User: The target is an SCP orthologue domain-containing protein from the bacterium Actinospica acidithermotolerans: MDRKELAAAVRESVRAFAQKVPGRSVELRVPPFVAVQCVEGPRHTRGTPPNIVETDAATWLALADGSLVWADAIADGRVRASGPRSDLSAFLPL

The starting binder is an antibody Fv: VH: QVQLQQSGAELVRPGTSVKMSCKAAGYTFTSYDIGWIKQRPGHGLEWIGDISPAFGITNYNEKFKVKATLTADTSSVTAYMQLSSLTSEDSAIYYCTRLAPSEDFYWGQGTLVTVSA VL: DIVMTQSPSSLAMSVGQKVTLSCKSSQSLPDKKNEVVLFAWYQQKPGQSPKMLVYFVSRRASGVPDRFIGSGSGTDFTLTISSVQAEDLADYFCQQYVDDTITFGAGTKLELK

Computed backbone of the complex, before any changes:
């Protein structure tokens, strides 16, 4: 998979996640390609967001297609999740 | 603590090549892309390209894709950039970076390259 | 490619004055639904690597003083220093990261009078 294909796959799946789980309470980041707001709940304002999920492209794609389970990704340190609404397990795979 | 340690300054002749290194520490090397940025004195910053160390996937600025070659070695936790066919226009400070959309975008200390006849 | 045009190229100020730096992109930086705009401001002091001050247009990086205020949308972005301090003497660069390319402005040099 070349870089453009990787970027497209990440952006498309992250945007699909935000459409499936709309909201502004969680900031999902997949460096370096994309960041979205998602998940119902209190909207965070500008400044440090209260709920962050960050992971690399390979981990995100594996979560999205179901080949990696959220709990394992957290246990292995492959996902950085902080804040009380940052557990995305109920919404994955896509 | 994330650290990117770059190799030392280089004084080289026109028409030769130079290869510089960027050793990473304090994070999982395969989880983030490494970017390379050129800065000439009195000029702005120019992005050269980046590499995904896990797969060796590269992305180049069109301006630099003949000039620069990016590689990574996961066993030594080091990214490399080779510049070929050096001219005086290549005299610059070259930074390696750990790319992120957020504040987690980290910079090495820079490698000064001086191309002198 | 997106071109980032900064103004002014240099500026001399007294401590305590308000400074506004401008960065204009050659194309509107799209604010797609629920996406943040990948736009940042950097400070660079002589002999140092650039330091991120603001990311996502207006969000201050950790440890950056409240006097640094980023704003903007579309093609027009600003960095405001509400009350300049002596340690703010530096070059300031804007950066965008759209469509897998990173583009920087040419910079603004801030000097004391």
């Amino acid at each position: 998979m070349d870089r453009k294909e990787l970027a497209a796959a990440v952006r498309e799946s992250v945007r699909a996640f935000a459409q499936k789980v709309p909201g502004r309470s969680v900031e999902l980041r997949v460096p370096p390609f994309v960041a979205v707001q998602c998940v119902e709940g209190p909207r965070h304002t500008r400044g440090t967001p209260p709920n962050i999920v960050e992971t690399d492209a390979a981990t995100w794609l594996a979560l999205a297609d179901g080949s990696l389970v959220w709990a394992d990704a957290i246990a292995d340190g492959r996902v950085r999740a902080s804040g009380p609404r940052s557990d995305l397990s109920a919404f994955l795979p896509l | 603590q994330v650290q990117l340690q770059q190799s030392g300054a280089e004084l080289v002749r026109p028409g030769t090549s130079v290869k510089m290194s960027c050793k990473a520490a304090g994070y999982t090397f395969t989880s983030y892309d490494i970017g390379w940025i050129k800065q000439r004195p009195g000029h702005g910053l120019e992005w050269i390209g980046d590499i995904s160390p896990a797969f060796g996937i590269t992305n180049y600025n069109e301006k630099f894709k003949v000039k620069a070659t990016l590689t990574a070695d996961t066993s030594s936790v080091t990214a490399y950039m080779q510049l070929s066919s050096l001219t005086s226009e290549d005299s610059a400070i070259y930074y390696c970076t750990r790319l992120a959309p957020s504040e987690d975008f980290y910079w090495g200390q820079g490698t000064l390259v001086t191309v002198s006849a | 490619d997106i071109v980032m045009t900064q103004s002014p190229s240099s500026l001399a100020m007294s401590v305590g004055q308000k400074v506004t730096l401008s960065c204009k992109s050659s194309q509107s930086l799209p604010d797609k639904k629920n996406e943040v705009v990948l736009f940042a401001w950097y400070q660079q002091k002589p002999g140092q690597s650039p330091k991120m001050l603001v990311y996502f247009v207006s969000r201050r990086a950790s440890g950056v003083p409240d006097r640094f205020i980023g704003s903007g949308s579309g093609t027009d972005f600003t960095l405001t220093i509400s009350s300049v301090q002596a340690e703010d003497l530096a070059d300031y660069f804007c950066q965008q990261y759209v469509d897998d390319t990173i583009t920087f402005g040419a910079g603004t040099k801030l000097e004391l009078k």

Where do they meet?

Model: The Fv covers the target's strand-and-loop stretch from E27 to Q37, nearby E54 and R80, and the helical arginines R3, R11 and R15. Every structure and outcome here comes from computation, with no affinity measured. Numbering runs sequentially along each chain, and each mutant is compared with the template, the best design so far.

User: What does light-chain Y97S do?

Model: It is predicted to be beneficial and becomes the template. In CDR-L3, tyrosine hydrogen-bonds to target R3 and rests against P32, whereas serine makes no lasting contact. Losing these contacts does not explain the gain, though a smaller residue may ease crowding.

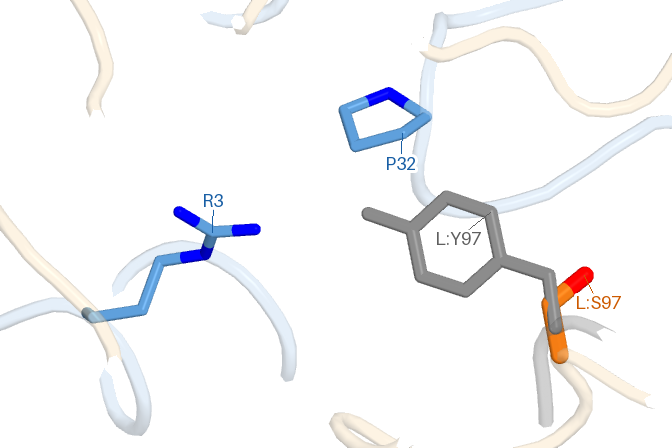
Light-chain Y97S near target R3 and P32, with the old side chain gray, the new one orange and target residues blue. These views use one predicted model apiece and draw its polar contacts as dashes; only those that persist from model to model count as bonds in the text.

User: And heavy-chain S31D?

Model: This mutation is predicted to be very harmful. The CDR-H1 serine grazes target D56, and with aspartate the complex has no reliable placement. Repulsion between neighboring carboxylates is a plausible cause.

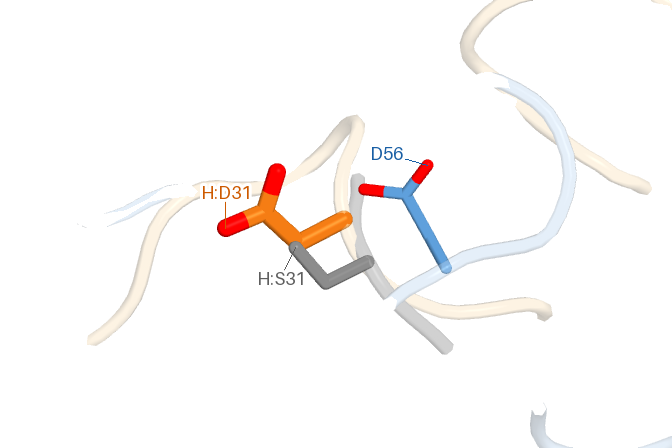
Heavy-chain S31D beside target D56.

User: What about heavy-chain P101M?

Model: It is predicted to be neutral, so the template stays. Proline in CDR-H3 lies against target P31 and P32, and methionine extends that contact through F33, V34 and A35. However, heavy-chain Y32 loses its hold on target P31 and E54, which may cancel the gain.

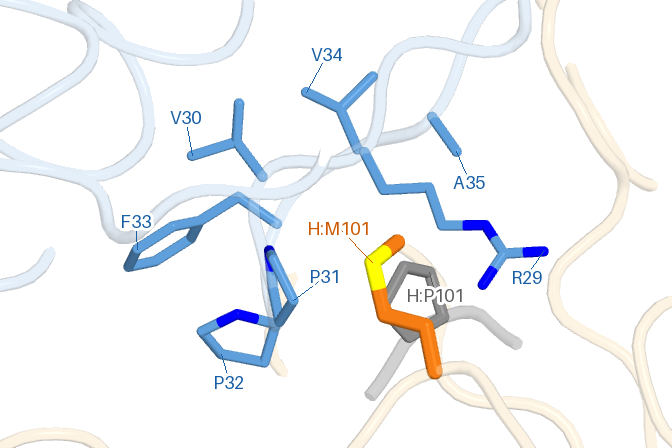
Heavy-chain P101M along target R29 to A35.

User: How does light-chain Y55W fare?

Model: It is predicted to be deleterious. This framework tyrosine skims target R29, and tryptophan only brushes E27 and R29. Elsewhere, heavy-chain E103 gains a hydrogen bond to target T48 while heavy-chain F55 leaves target A58. These mixed changes offer no clear explanation.

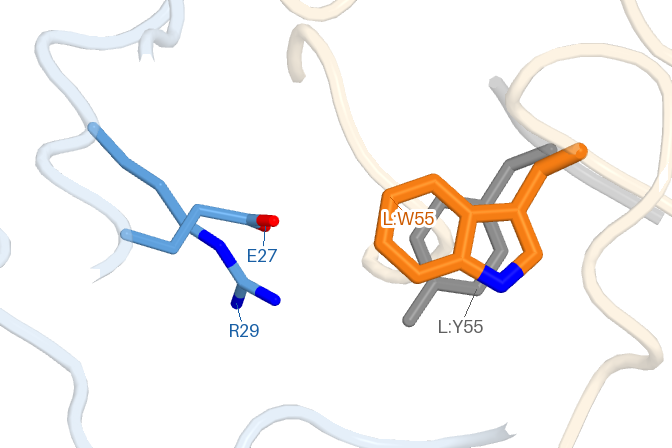
Light-chain Y55W near target E27 and R29.

User: Suppose heavy-chain Y32V is paired with light-chain N34I?

Model: The pair is predicted to be strongly deleterious. In the template, heavy-chain Y32 touches target P31 and hydrogen-bonds to E54, while N34 in CDR-L1 pairs backbone to backbone with target Q37. The mutant has no dependable pose. Valine lacks tyrosine's reach and hydroxyl, and branched isoleucine could distort its loop, so either may be responsible.

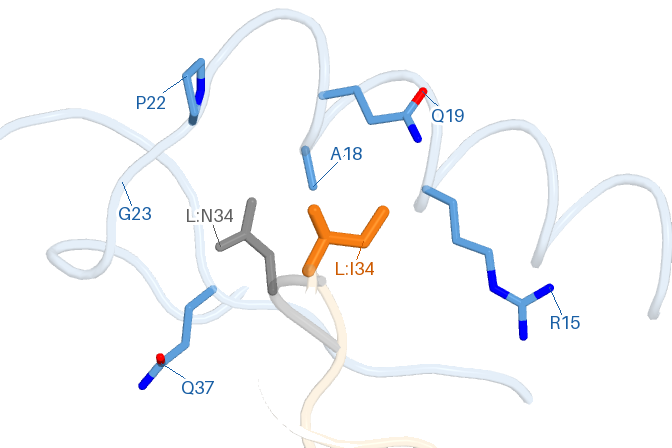
Light-chain N34I near target R15, Q19 and Q37.

User: And heavy-chain S102Y with light-chain N34D?

Model: Together they are predicted to be very harmful. S102 in CDR-H3 sits against target R29, and N34 makes the backbone bond to Q37, but the mutant cannot be placed with confidence. Added bulk at one site and added charge at the other are both possible causes.

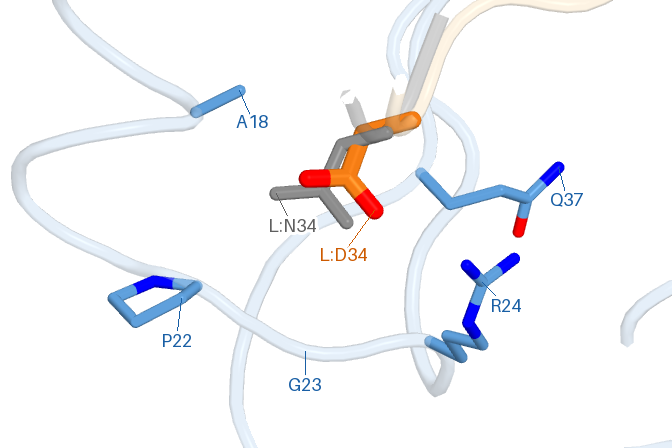
Light-chain N34D near target G23, R24 and Q37.

User: What happens with heavy-chain S102R alone?

Model: That is predicted to be highly deleterious, leaving no trustworthy pose. A small residue touching target R29 becomes long and positively charged. Repulsion may contribute, and crowding would fit both this mutant and the one containing tyrosine.

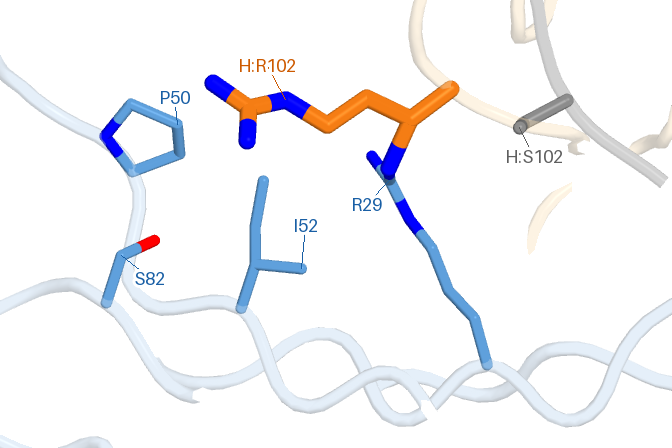
Heavy-chain S102R near target R29, P50, I52 and S82.

User: How about heavy-chain D33G with light-chain Y55Q?

Model: This combination is predicted to be severely harmful, with no convincing arrangement of the complex. D33 in CDR-H1 forms a salt bridge with target R3 and contacts P32, while Y55 only skims R29. Removing the salt bridge is the likelier cause, but neither mutation is isolated.

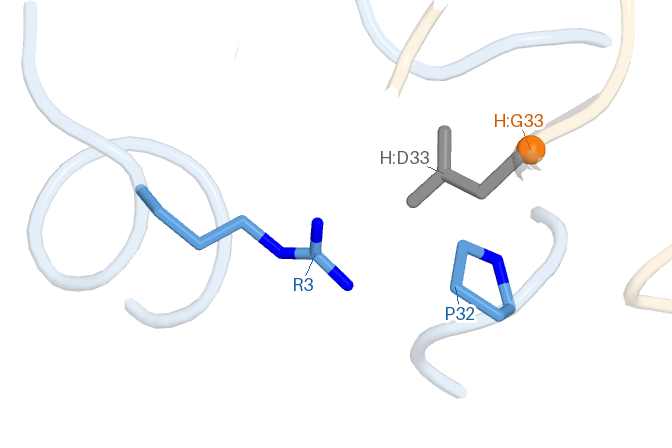
Heavy-chain D33G near target R3 and P32, with the mutant laid onto the template's pose.

User: What does light-chain R59H do?

Model: It is predicted to be strongly deleterious. The CDR-L2 arginine forms a salt bridge with target E27, despite lying near the positive R29. With histidine, no reliable pose emerges, probably because this shorter, mostly uncharged side chain cannot maintain the bridge.

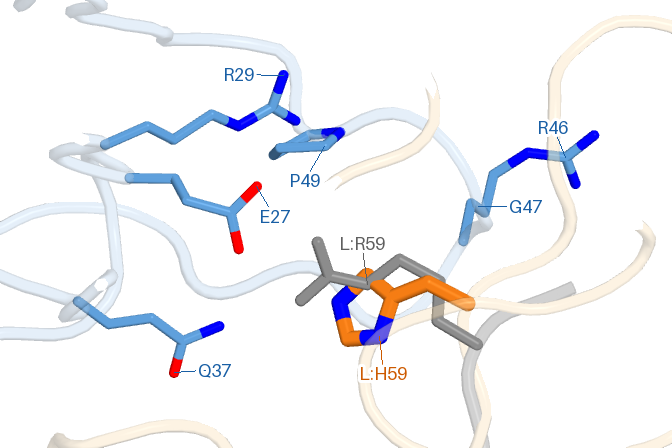
Light-chain R59H near target E27, R29 and P49.

User: And heavy-chain P101M together with heavy-chain F105D?

Model: The pair is predicted to be highly beneficial, and both mutations enter the template. Where proline touches only target P31 and P32, methionine also reaches R29, F33 and V34, and its backbone hydrogen-bonds to R29. That target arginine loses its contacts with heavy-chain S102 and D104.

Neither phenylalanine nor aspartate at 105 makes steady contact with the target. Since P101M alone is predicted to be neutral, F105D appears to matter, perhaps by reshaping CDR-H3. Whether it needs the methionine is unknown.

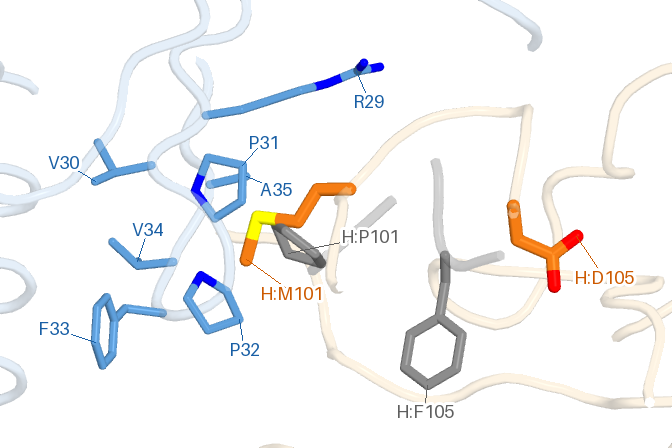
Heavy-chain P101M and F105D, with target R29 to A35.

User: What about light-chain L38W?

Model: It is predicted to be very harmful. The CDR-L1 leucine lightly touches target P32 and F33, while tryptophan presses against both and V34. Heavy-chain M101 loses its packing and backbone bond with target R29, and heavy-chain Y32 no longer packs against target E54. The large ring may displace these neighbors.

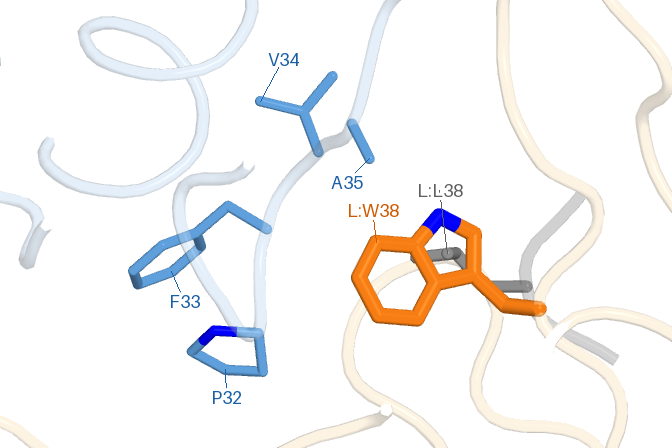
Light-chain L38W beside target P32 to A35.

User: How does heavy-chain Y32F compare?

Model: Y32F is predicted to be harmful. In the current template, tyrosine lies against target P31 and E54 and hydrogen-bonds to E54 and R80. Phenylalanine only grazes those last two. The residues differ by just a hydroxyl, which suggests that this group holds the ring in place.

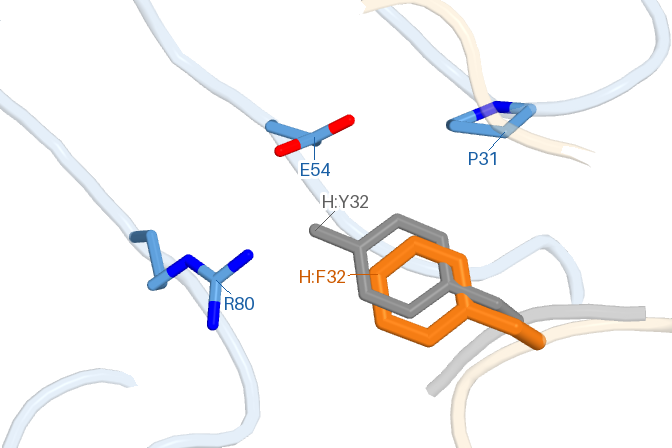
Heavy-chain Y32F near target P31, E54 and R80.

User: And heavy-chain Y32R with light-chain V98W?

Model: This mutant is predicted to be deleterious. Arginine keeps the packing against target P31 and E54 but trades tyrosine's hydrogen bonds for a salt bridge to E54. In CDR-L3, where valine has no steady contact, tryptophan gains a backbone hydrogen bond to target R11. Meanwhile, heavy-chain D33 loses its bridge to target R3, and light-chain E35 leaves target V36. Those losses may outweigh the gains, but cannot be assigned to either mutation.

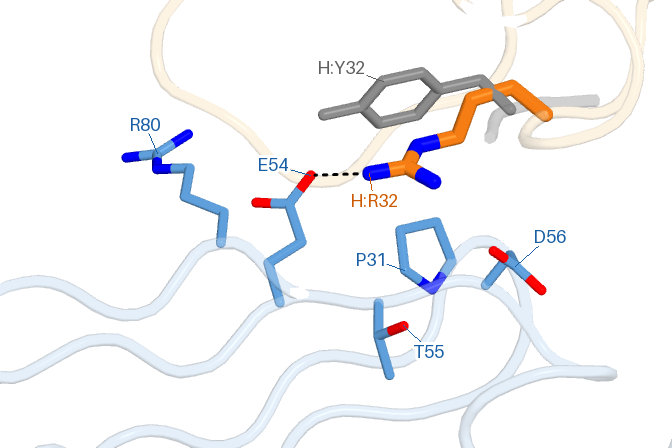
Heavy-chain Y32R near target P31, E54, D56 and R80.

User: What follows from heavy-chain E103L with light-chain L38Y?

Model: They are predicted to be very harmful together. E103 in CDR-H3 brushes target T48, and L38 brushes P32 and F33, but neither replacement makes steady contact. The pose shifts, and heavy-chain M101 again loses target R29. The resemblance to L38W suggests trouble with bulk at 38, although E103L may contribute.

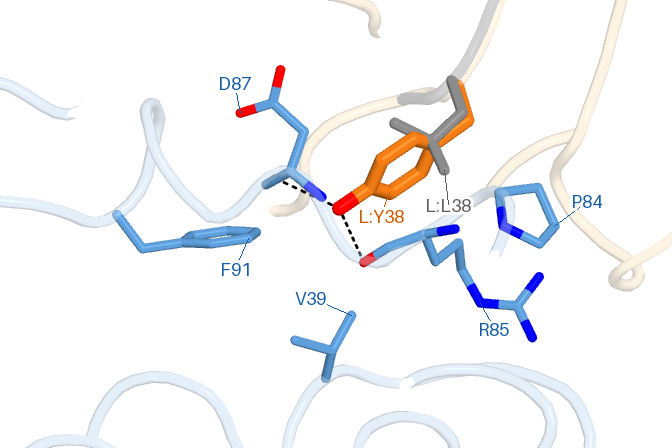
Light-chain L38Y with target V39, P84, R85, D87 and F91, showing the old binder laid onto the new pose.

User: What does heavy-chain L99V do?

Model: It is predicted to be strongly deleterious. Leucine in CDR-H3 only skims target P31 and P32. Valine sits more firmly against P32, but heavy-chain D33 loses that contact and heavy-chain M101 stops packing against target R29. Branching close to the backbone may disturb the loop.

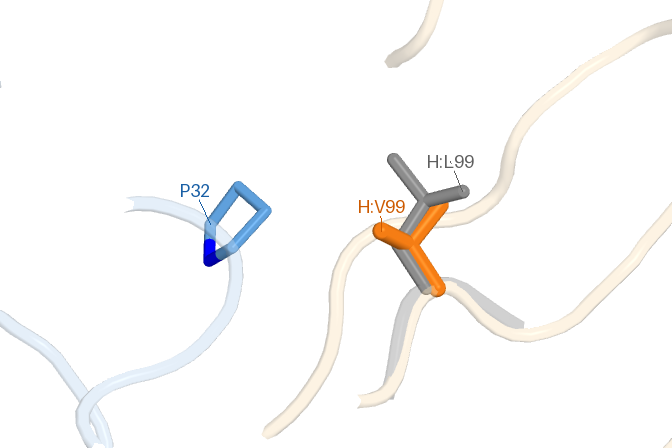
Heavy-chain L99V beside target P32.

User: And heavy-chain Y32W?

Model: This mutation is predicted to be very harmful. Tryptophan rests against target E54 and R80 but lacks tyrosine's hydrogen bonds to them and its contact with P31. Light-chain R59 also loses target P49. Taken with the other replacements, this suggests the site suits both tyrosine's shape and its hydroxyl.

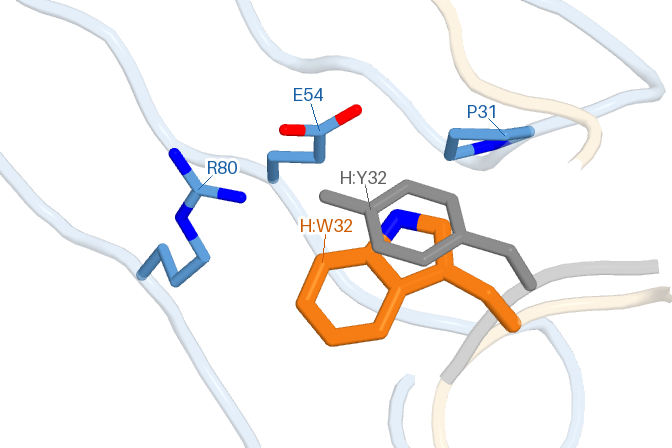
Heavy-chain Y32W near target P31, E54 and R80.

User: What about heavy-chain D50V?

Model: It is predicted to be helpful and joins the template. The CDR-H2 aspartate forms a salt bridge with target R3, whereas valine packs against that arginine. Heavy-chain S52 gains a hydrogen bond to R3, light-chain D100 moves over to it, and light-chain D99 takes over D100's bridge to target R11. With heavy-chain D33 still pairing with R3, a nonpolar neighbor may serve better than another buried carboxylate.

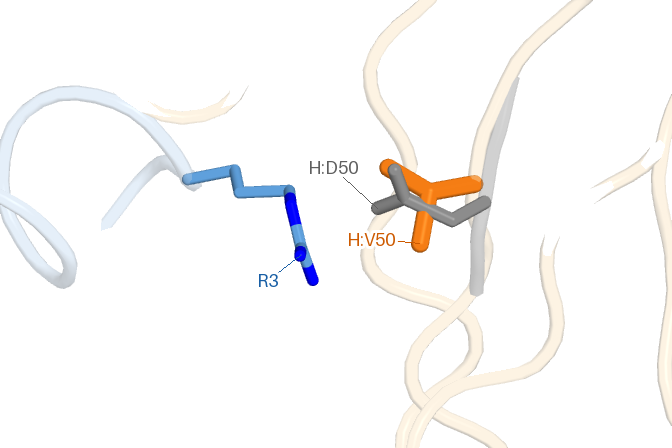
Heavy-chain D50V beside target R3.

User: Which design is best overall?

Model: The one carrying light-chain Y97S and heavy-chain D50V, P101M and F105D. It is predicted to be a large improvement on the start, with a confidently modelled interface.

Its sequence is: VH: QVQLQQSGAELVRPGTSVKMSCKAAGYTFTSYDIGWIKQRPGHGLEWIGVISPAFGITNYNEKFKVKATLTADTSSVTAYMQLSSLTSEDSAIYYCTRLAMSEDDYWGQGTLVTVSA VL: DIVMTQSPSSLAMSVGQKVTLSCKSSQSLPDKKNEVVLFAWYQQKPGQSPKMLVYFVSRRASGVPDRFIGSGSGTDFTLTISSVQAEDLADYFCQQSVDDTITFGAGTKLELK

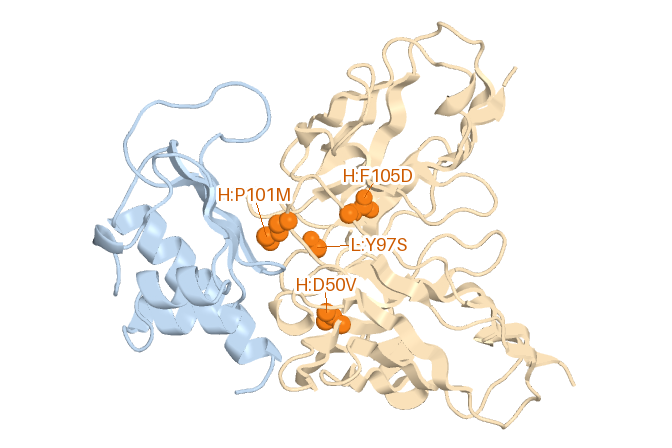
The final complex, with the target pale blue, the binder pale orange and side chains that differ from the start as orange spheres.

User: What does this target want from a binder?

Model: The predictions favor surrounding target R3 with a mix of charge and packing: acids at heavy-chain 33 and light-chain 100, a hydroxyl at heavy-chain 52, and nonpolar residues at heavy-chain 50 and 57. Serine is preferred over tyrosine at nearby light-chain 97.

Along target R29 to V34, they favor methionine at heavy-chain 101 when accompanied by aspartate at 105, with leucine kept at heavy-chain 99 and light-chain 38. Target E54 is best met by tyrosine at heavy-chain 32, and target E27 by arginine at light-chain 59. The best design also retains backbone bonds from light-chain N34 and V36 to target Q37 and A35, and salt bridges from light-chain E35 and D99 to target R15 and R11.

The predictions disfavor an acid at heavy-chain 31 beside target D56, large residues at heavy-chain 102 or light-chain 38, and tryptophan at light-chain 55. Extra contacts at one position tend not to help when they cost its neighbors theirs.